Side-chain replacements in a minibinder against an OmpA family protein

A lone tyrosine, on a helix beside a β-strand edge, was the only aromatic residue at the chosen site on this OmpA family protein from Gammaproteobacteria. None of the binders described was made or assayed; all structures and binding effects are predictions.

Target sequence, possibly one domain of the protein: MLARRVLIEGHTDSVGNAQSNQRLSERRADSVRSYLTRQGISPDRLSTSGMGEARPIATNEDASGRQQNRRVEVIIENAPDRSVGGS

Starting 94-residue minibinder: DDDESPNRETLTFKDPSSISEEFAKQIQYLLIQIIDSKSDKNAKKAIKLMRELDSILREYAEAMDKKNAEKKLKKLKKEMREKIKEIEEILEED

Modelled complex:
């Protein structure tokens, strides 16, 4: 019943194998969750997900694009989605 | 109206390895305050400003790789501090 929930997604570039990148992205998201919990955010408000290299936002062909893909996305919701409509 | 219920805002934090640890800690602190803000209006404003701050941080990191960028780095650092203060003021009004 808390007002605001947070989803934390970890992402990598395409360097290395996909399984290692999946685990790296999961650890990256969990590190952010652990930090937020230490600062007083209830763990019940936090969810994490590792996306590995699957969701690039820039090209992986140059260093600048790869730096953009190495990221954490923090998705902040004001309230739980109460929409059950949508047949 | 959207097909979805857009009751969420997404912040992206790129790997800021060349940004000082001081700024990284400020950004994390501001994120926590946004998450705990009681005013959805102020939180949305702060999130928009946080996106602008992230863009400035990326520009700063790119300039760090260049020679003769000292004036640009100084200007960007000032812009980052001003943006951080602006976000703090919005969140303190909660």
């Amino acid at each position: 019943m808390l007002a605001r929930r947070v989803l934390i997604e970890g992402h990598t570039d395409s360097v290395g194998n996909a399984q290692s990148n999946q685990r790296l992205s999961e650890r990256r998201a969990d590190s952010v969750r652990s930090y937020l919990t230490r600062q007083g955010i209830s763990p019940d408000r936090l969810s994490t997900s590792g996306m590995g290299e699957a969701r690039p936002i820039a090209t992986n062909e140059d260093a600048s694009g790869r730096q953009q893909n190495r990221r954490v996305e923090v998705i902040i919701e004001n309230a739980p989605d109460r929409s059950v409509g949508g047949s | 109206d959207d097909d979805e219920s857009p009751n969420r805002e997404t912040l992206t934090f790129k790997d800021p390895s060349s940004i000082s640890e001081e700024f990284a800690k400020q950004i994390q602190y501001l994120l926590i305050q946004i998450i705990d803000s009681k005013s959805d209006k102020n939180a949305k404003k702060a999130i928009k400003l946080m996106r602008e701050l992230d863009s400035i941080l990326r520009e700063y990191a790119e300039a760090m790789d260049k020679k003769n960028a000292e004036k640009k780095l100084k200007k960007l650092k000032k812009e980052m501090r001003e943006k951080i203060k602006e976000i703090e003021e919005i969140l303190e009004e909660d």

The binder's strand paired with the target's through backbone hydrogen bonds to target V72, V74 and I76. Its first helix lay against that tyrosine, target Y35, and against target L36, Q39 and I41, while its second helix reached target R4 and I76. Each variant was built on the best design so far, called the reference, and compared with it. Replaced residues are always the binder's.

(1) N7D left predicted binding essentially unchanged. In the loop before the binder's strand, aspartate lost asparagine's packing against target N78 but kept the backbone hydrogen bond to it, which needs no particular side chain. The starting design remained the reference.

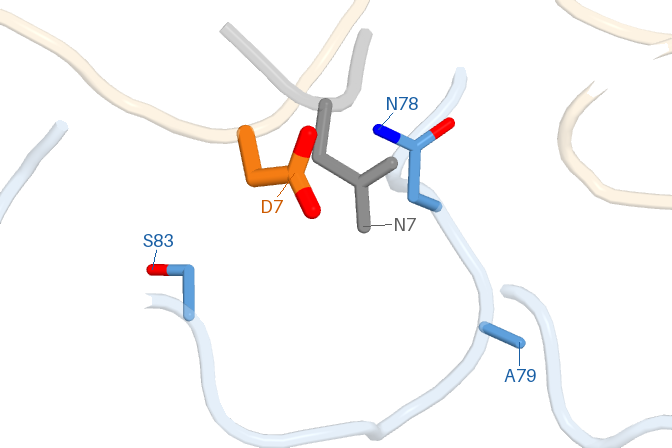
N7D near target N78 and A79, with the old side chain gray, the new one orange and target residues blue. In every panel, a dashed line is a polar contact in that particular model; the text counts only contacts that most of the models share.

(2) R8Y with D36L ranked about level and was not kept. Tyrosine in the strand still lay on target I75 and E77, and leucine in the first helix on target I41. The salt bridges to target E77 and R45 disappeared, suggesting that they added little, although a new hydrogen bond from binder E9 to target N78 may have compensated.

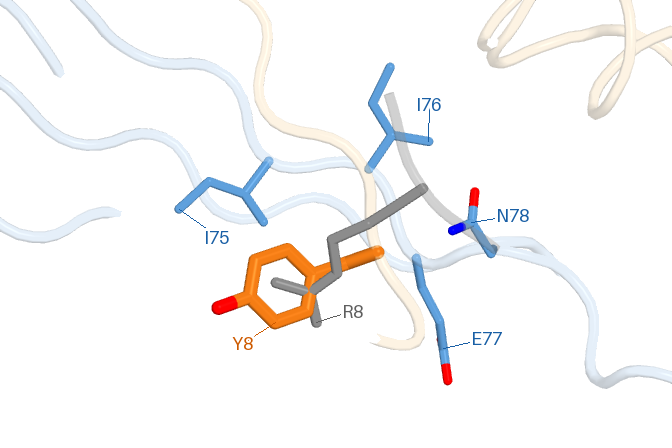
R8Y beside target I75 and E77.

(3) R8V with F13L was neither favored nor disfavored by the calculation, and the reference stood. Valine covered target I75 and E77 without arginine's salt bridge. Leucine, further along the strand, preserved phenylalanine's backbone bond to target V72 and its packing on target V74, so smaller nonpolar side chains appeared adequate.

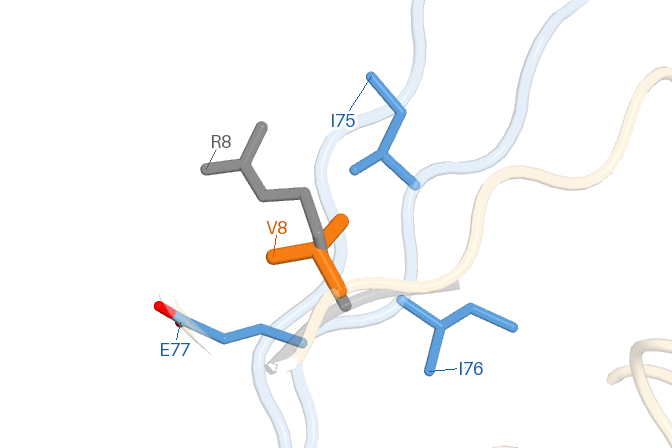
R8V beside target I75 and E77.

(4) I32T made no clear difference to the ranking and was set aside. In the first helix, isoleucine had touched target Y35, L36 and Q39; the smaller, polar threonine touched target Q39 and I41. Binder L31 picked up target L36, possibly offsetting the loss.

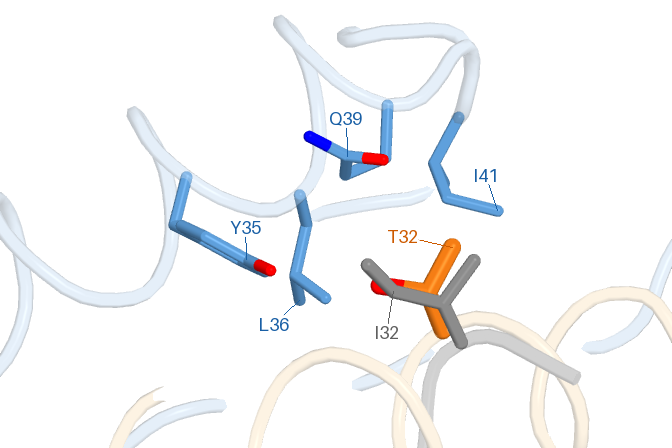
I32T among target Y35, L36, Q39 and I41.

(5) D40N with A43I ranked much like the reference, which stayed. In the second helix, D40 had formed a salt bridge with target R4, and A43 had only grazed that arginine. Asparagine removed the charge while remaining polar, but the complex was modelled too uncertainly to show the new contacts.

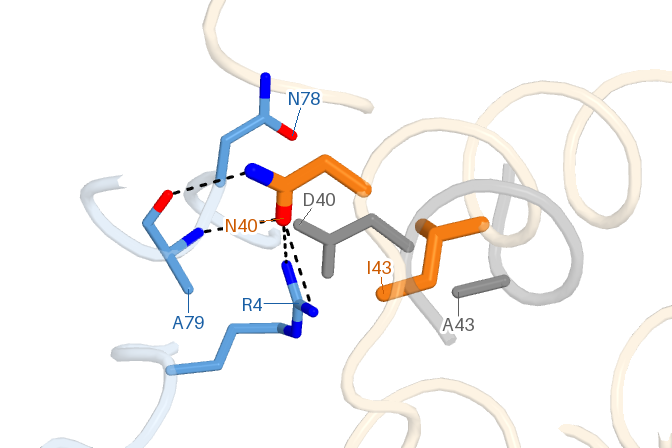
D40N and A43I near target R4, N78 and A79.

(6) K14V with D36L produced no appreciable change in predicted binding and was not adopted. The strand lysine had rested on target Q68, and the aspartate had packed on target I41 and paired with target R45. Both charges were removed, but no reliable placement emerged for either new side chain.

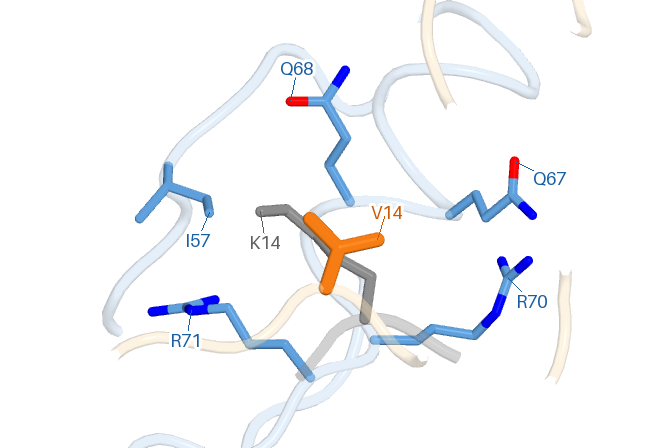
K14V near target Q67, Q68 and R71.

(7) N7D with S37L ranked worse and was dropped. N7 had contacted target N78, while the backbone of S37, in the loop after the first helix, had hydrogen-bonded to target R4. Because N7D alone was neutral, leucine was the likelier cause, perhaps by disturbing that loop; the model was too uncertain to confirm this.

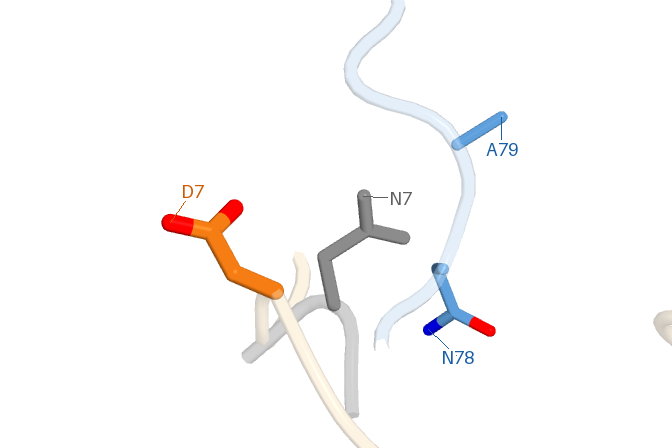
N7D near target N78 and A79.

(8) F13L with D40L was disfavored by the calculation and discarded. F13 had packed on target V74, and D40 had paired with target R4; the new contacts could not be trusted. As F13L was tolerated in variant 3, suspicion fell on position 40, where leucine, unlike aspartate or asparagine, could offer the arginine no polar partner.

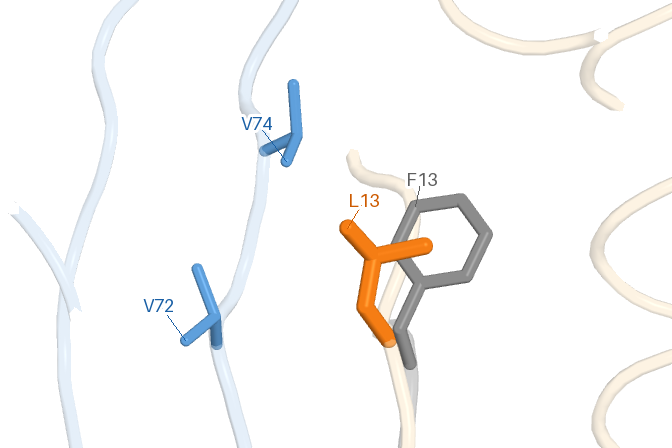
F13L beside target V72 and V74.

(9) D40L with I47A gave weaker predicted binding, leaving the reference in place. Both lay in the second helix: leucine removed the charge facing target R4, and alanine shortened the side chain that had covered target I76. Either loss was a plausible cause, and no dependable structure was obtained.

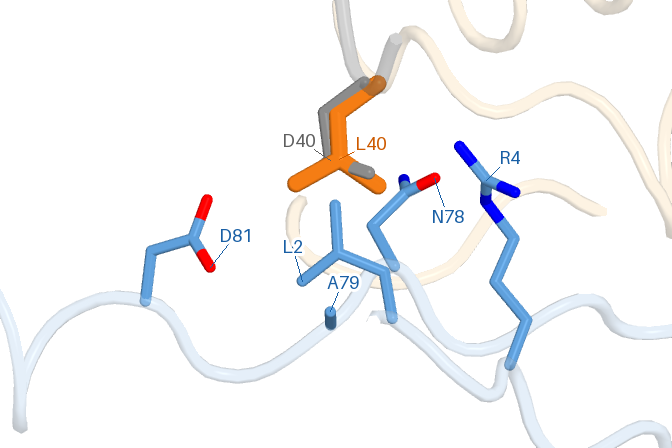
D40L near target R4, N78 and A79.

(10) The variant with I32M and D36W was expected to be a weaker binder and was rejected. The original residues had fitted against target Y35, L36, Q39, I41 and R45. Longer methionine and bulky tryptophan may have crowded this helix contact, but their positions were unresolved and their effects inseparable.

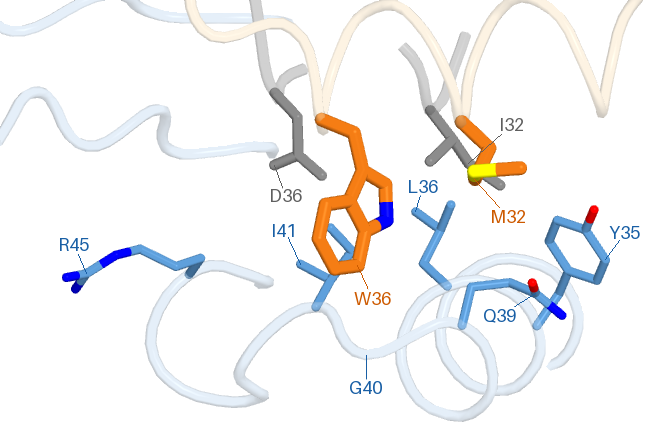
I32M and D36W facing target Y35, L36, Q39, I41 and R45.

(11) S17E ranked better and became the reference. Serine, in the loop after the strand, had made no consistent target contact, whereas glutamate just reached target R28. An acid near the helix bearing target R27 and R28 could have added electrostatic attraction, although so slight a contact did not fully explain the gain.

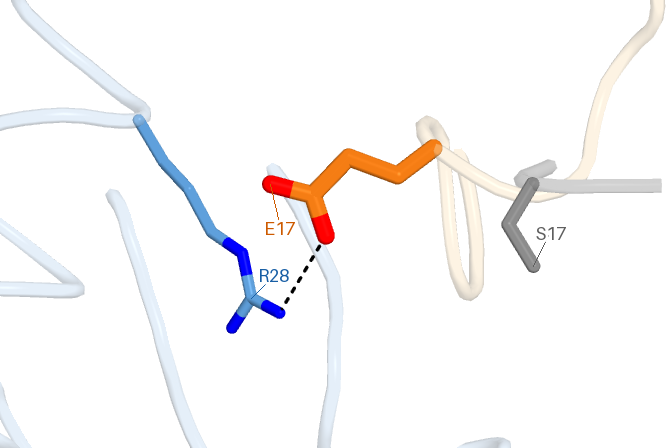
S17E near target R28, with the old binder laid onto the new pose.

(12) E9D with I47K made predicted binding far weaker and was not retained. E9 had paired through its backbone with target I76, and I47 had packed on the same residue. Aspartate suits strands poorly, and lysine would put a charge against a nonpolar surface. Both explanations remained inferences, as the binder could not be placed reliably.

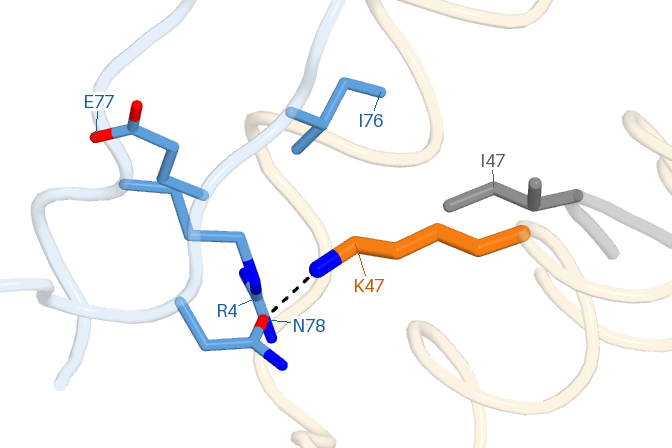
I47K near target R4, I76 and E77.

(13) L31M with I47W ranked far worse, so the reference was unchanged. L31 in the first helix had packed on target L36 and V74, and I47 on target I76. The replacements were still hydrophobic, which suggested that shape also mattered here, but there was no trustworthy model to show a clash.

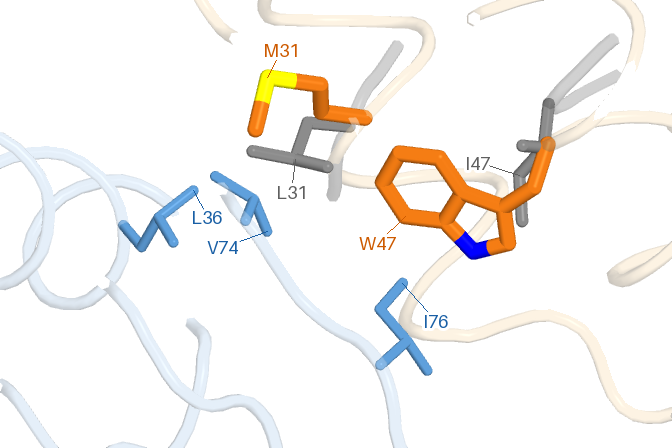
L31M and I47W facing target L36, V74 and I76.

(14) E9Q with K14I was favored by the calculation and carried forward with S17E. Glutamine kept the backbone bond to target I76, and isoleucine lay on target Q67 where lysine had lain on target Q68. Binder D15 moved its salt bridge from target R70 to R28, and binder I35 lost contact with target L36. Both new residues suit strands and may have steadied this one, but neither could be credited separately.

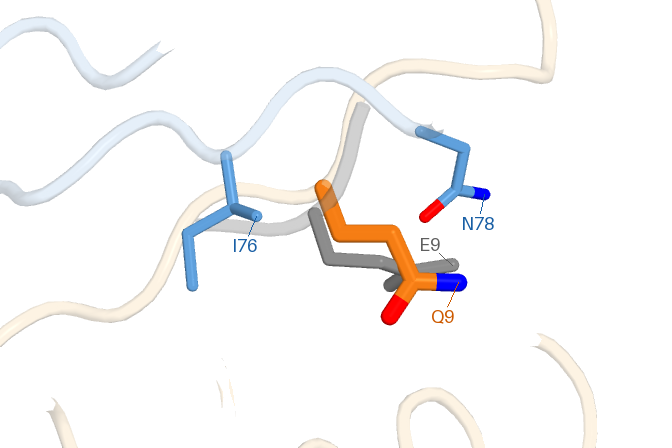
E9Q beside target I76 and N78.

(15) With L11S and F13M, predicted binding was weaker, and the pair was dropped. Both kept their backbone bonds, but methionine packed on target V72 instead of V74. Binder T12 and L31 lost target E73 and L36, respectively, although binder I35 regained target L36. Serine's small, polar side chain may have supported the strand less well than leucine.

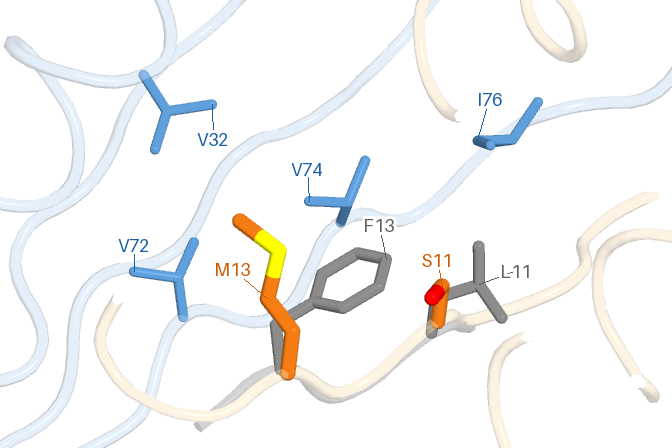
L11S and F13M beside target V32, V72, V74 and I76.

(16) F13L with I32T ranked far better and became the reference. Leucine kept the backbone bond to target V72 but no longer packed on target V74; threonine released target Y35 and L36 while holding Q39 and I41. Binder I35 gained target L36 and I41, and binder D36 gained target I41, suggesting that the smaller residues let the helix settle. Each had appeared in a neutral variant earlier, so the gain probably required their combination or the intervening replacements.

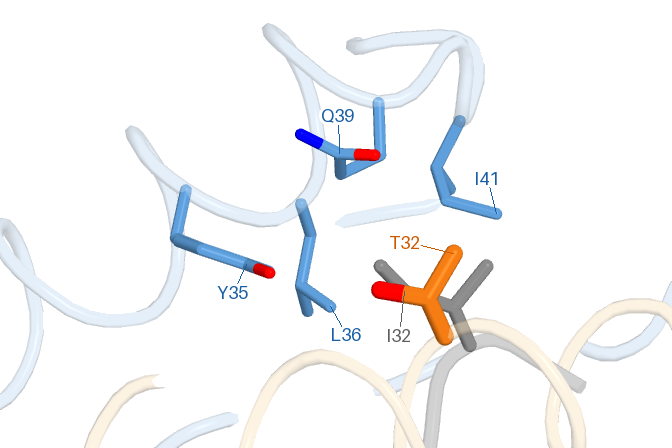
I32T among target Y35, L36, Q39 and I41.

(17) D36L with A61R left the ranking about the same and was not kept. Leucine maintained packing on target I41 without the salt bridge to target R45, which again seemed dispensable. At position 61 in the second helix, arginine only brushed target Q67, as alanine had.

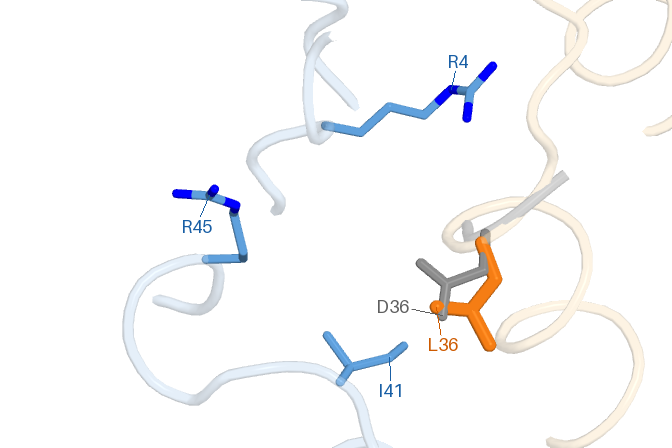
D36L near target R4, I41 and R45.

(18) Y29L with M50K was disfavored and discarded. Position 29 in the first helix only skimmed target Y35 with either residue, and position 50 in the second made no steady target contact, so direct contacts did not explain the decline. The binder's own packing may have shifted: its T32 and D36 left target I41 and its D15 stopped packing on target R28, although its strand gained contacts with target V32, V72 and E73.

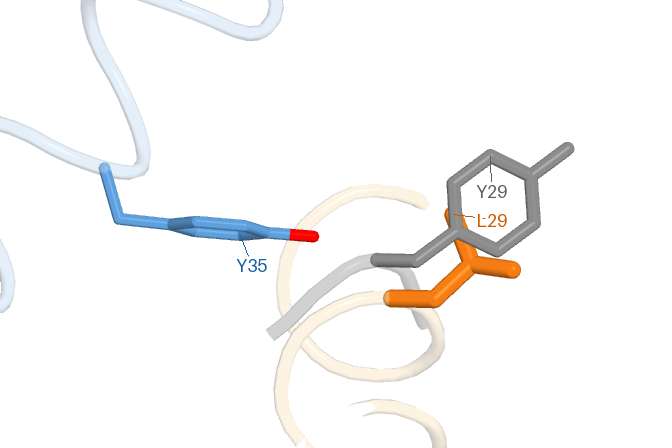
Y29L beside target Y35.

Variant 16 was the best design overall. It carried E9Q, F13L, K14I, S17E and I32T and was expected to be a far stronger binder than the start. In its confidently modelled interface, binder E17 formed a salt bridge with target R27.

Final sequence: DDDESPNRQTLTLIDPESISEEFAKQIQYLLTQIIDSKSDKNAKKAIKLMRELDSILREYAEAMDKKNAEKKLKKLKKEMREKIKEIEEILEED

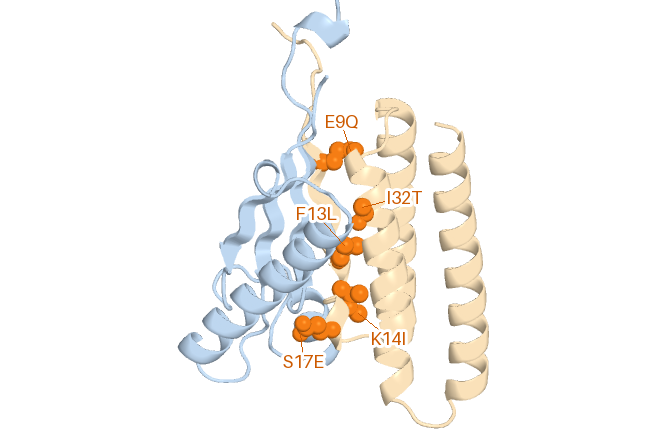
The final complex, with the target pale blue, the binder pale orange and side chains that differ from the start as orange spheres.

For this target, the predictions favored a binder strand whose positions 9, 11 and 13 paired with target I76, V74 and V72, best with glutamine, leucine and leucine. Branched aliphatic side chains at binder 31, 35 and 47 covered the nonpolar patch of target V6, L36, I41, V74 and I76, with a small threonine at 32 alongside. Acids at binder 15 and 17 suited target R28 and R27, while target R4 was served by the backbone around S37 and a polar residue at 40. The salt bridges from binder 8 and 36 appeared optional.

The calculations disfavored variants with alanine, lysine or tryptophan at binder 47, leucine at 37 or 40, serine at 11, lysine at 50, or methionine at 32 together with tryptophan at 36. All arose in paired replacements, so they were cautions rather than isolated effects.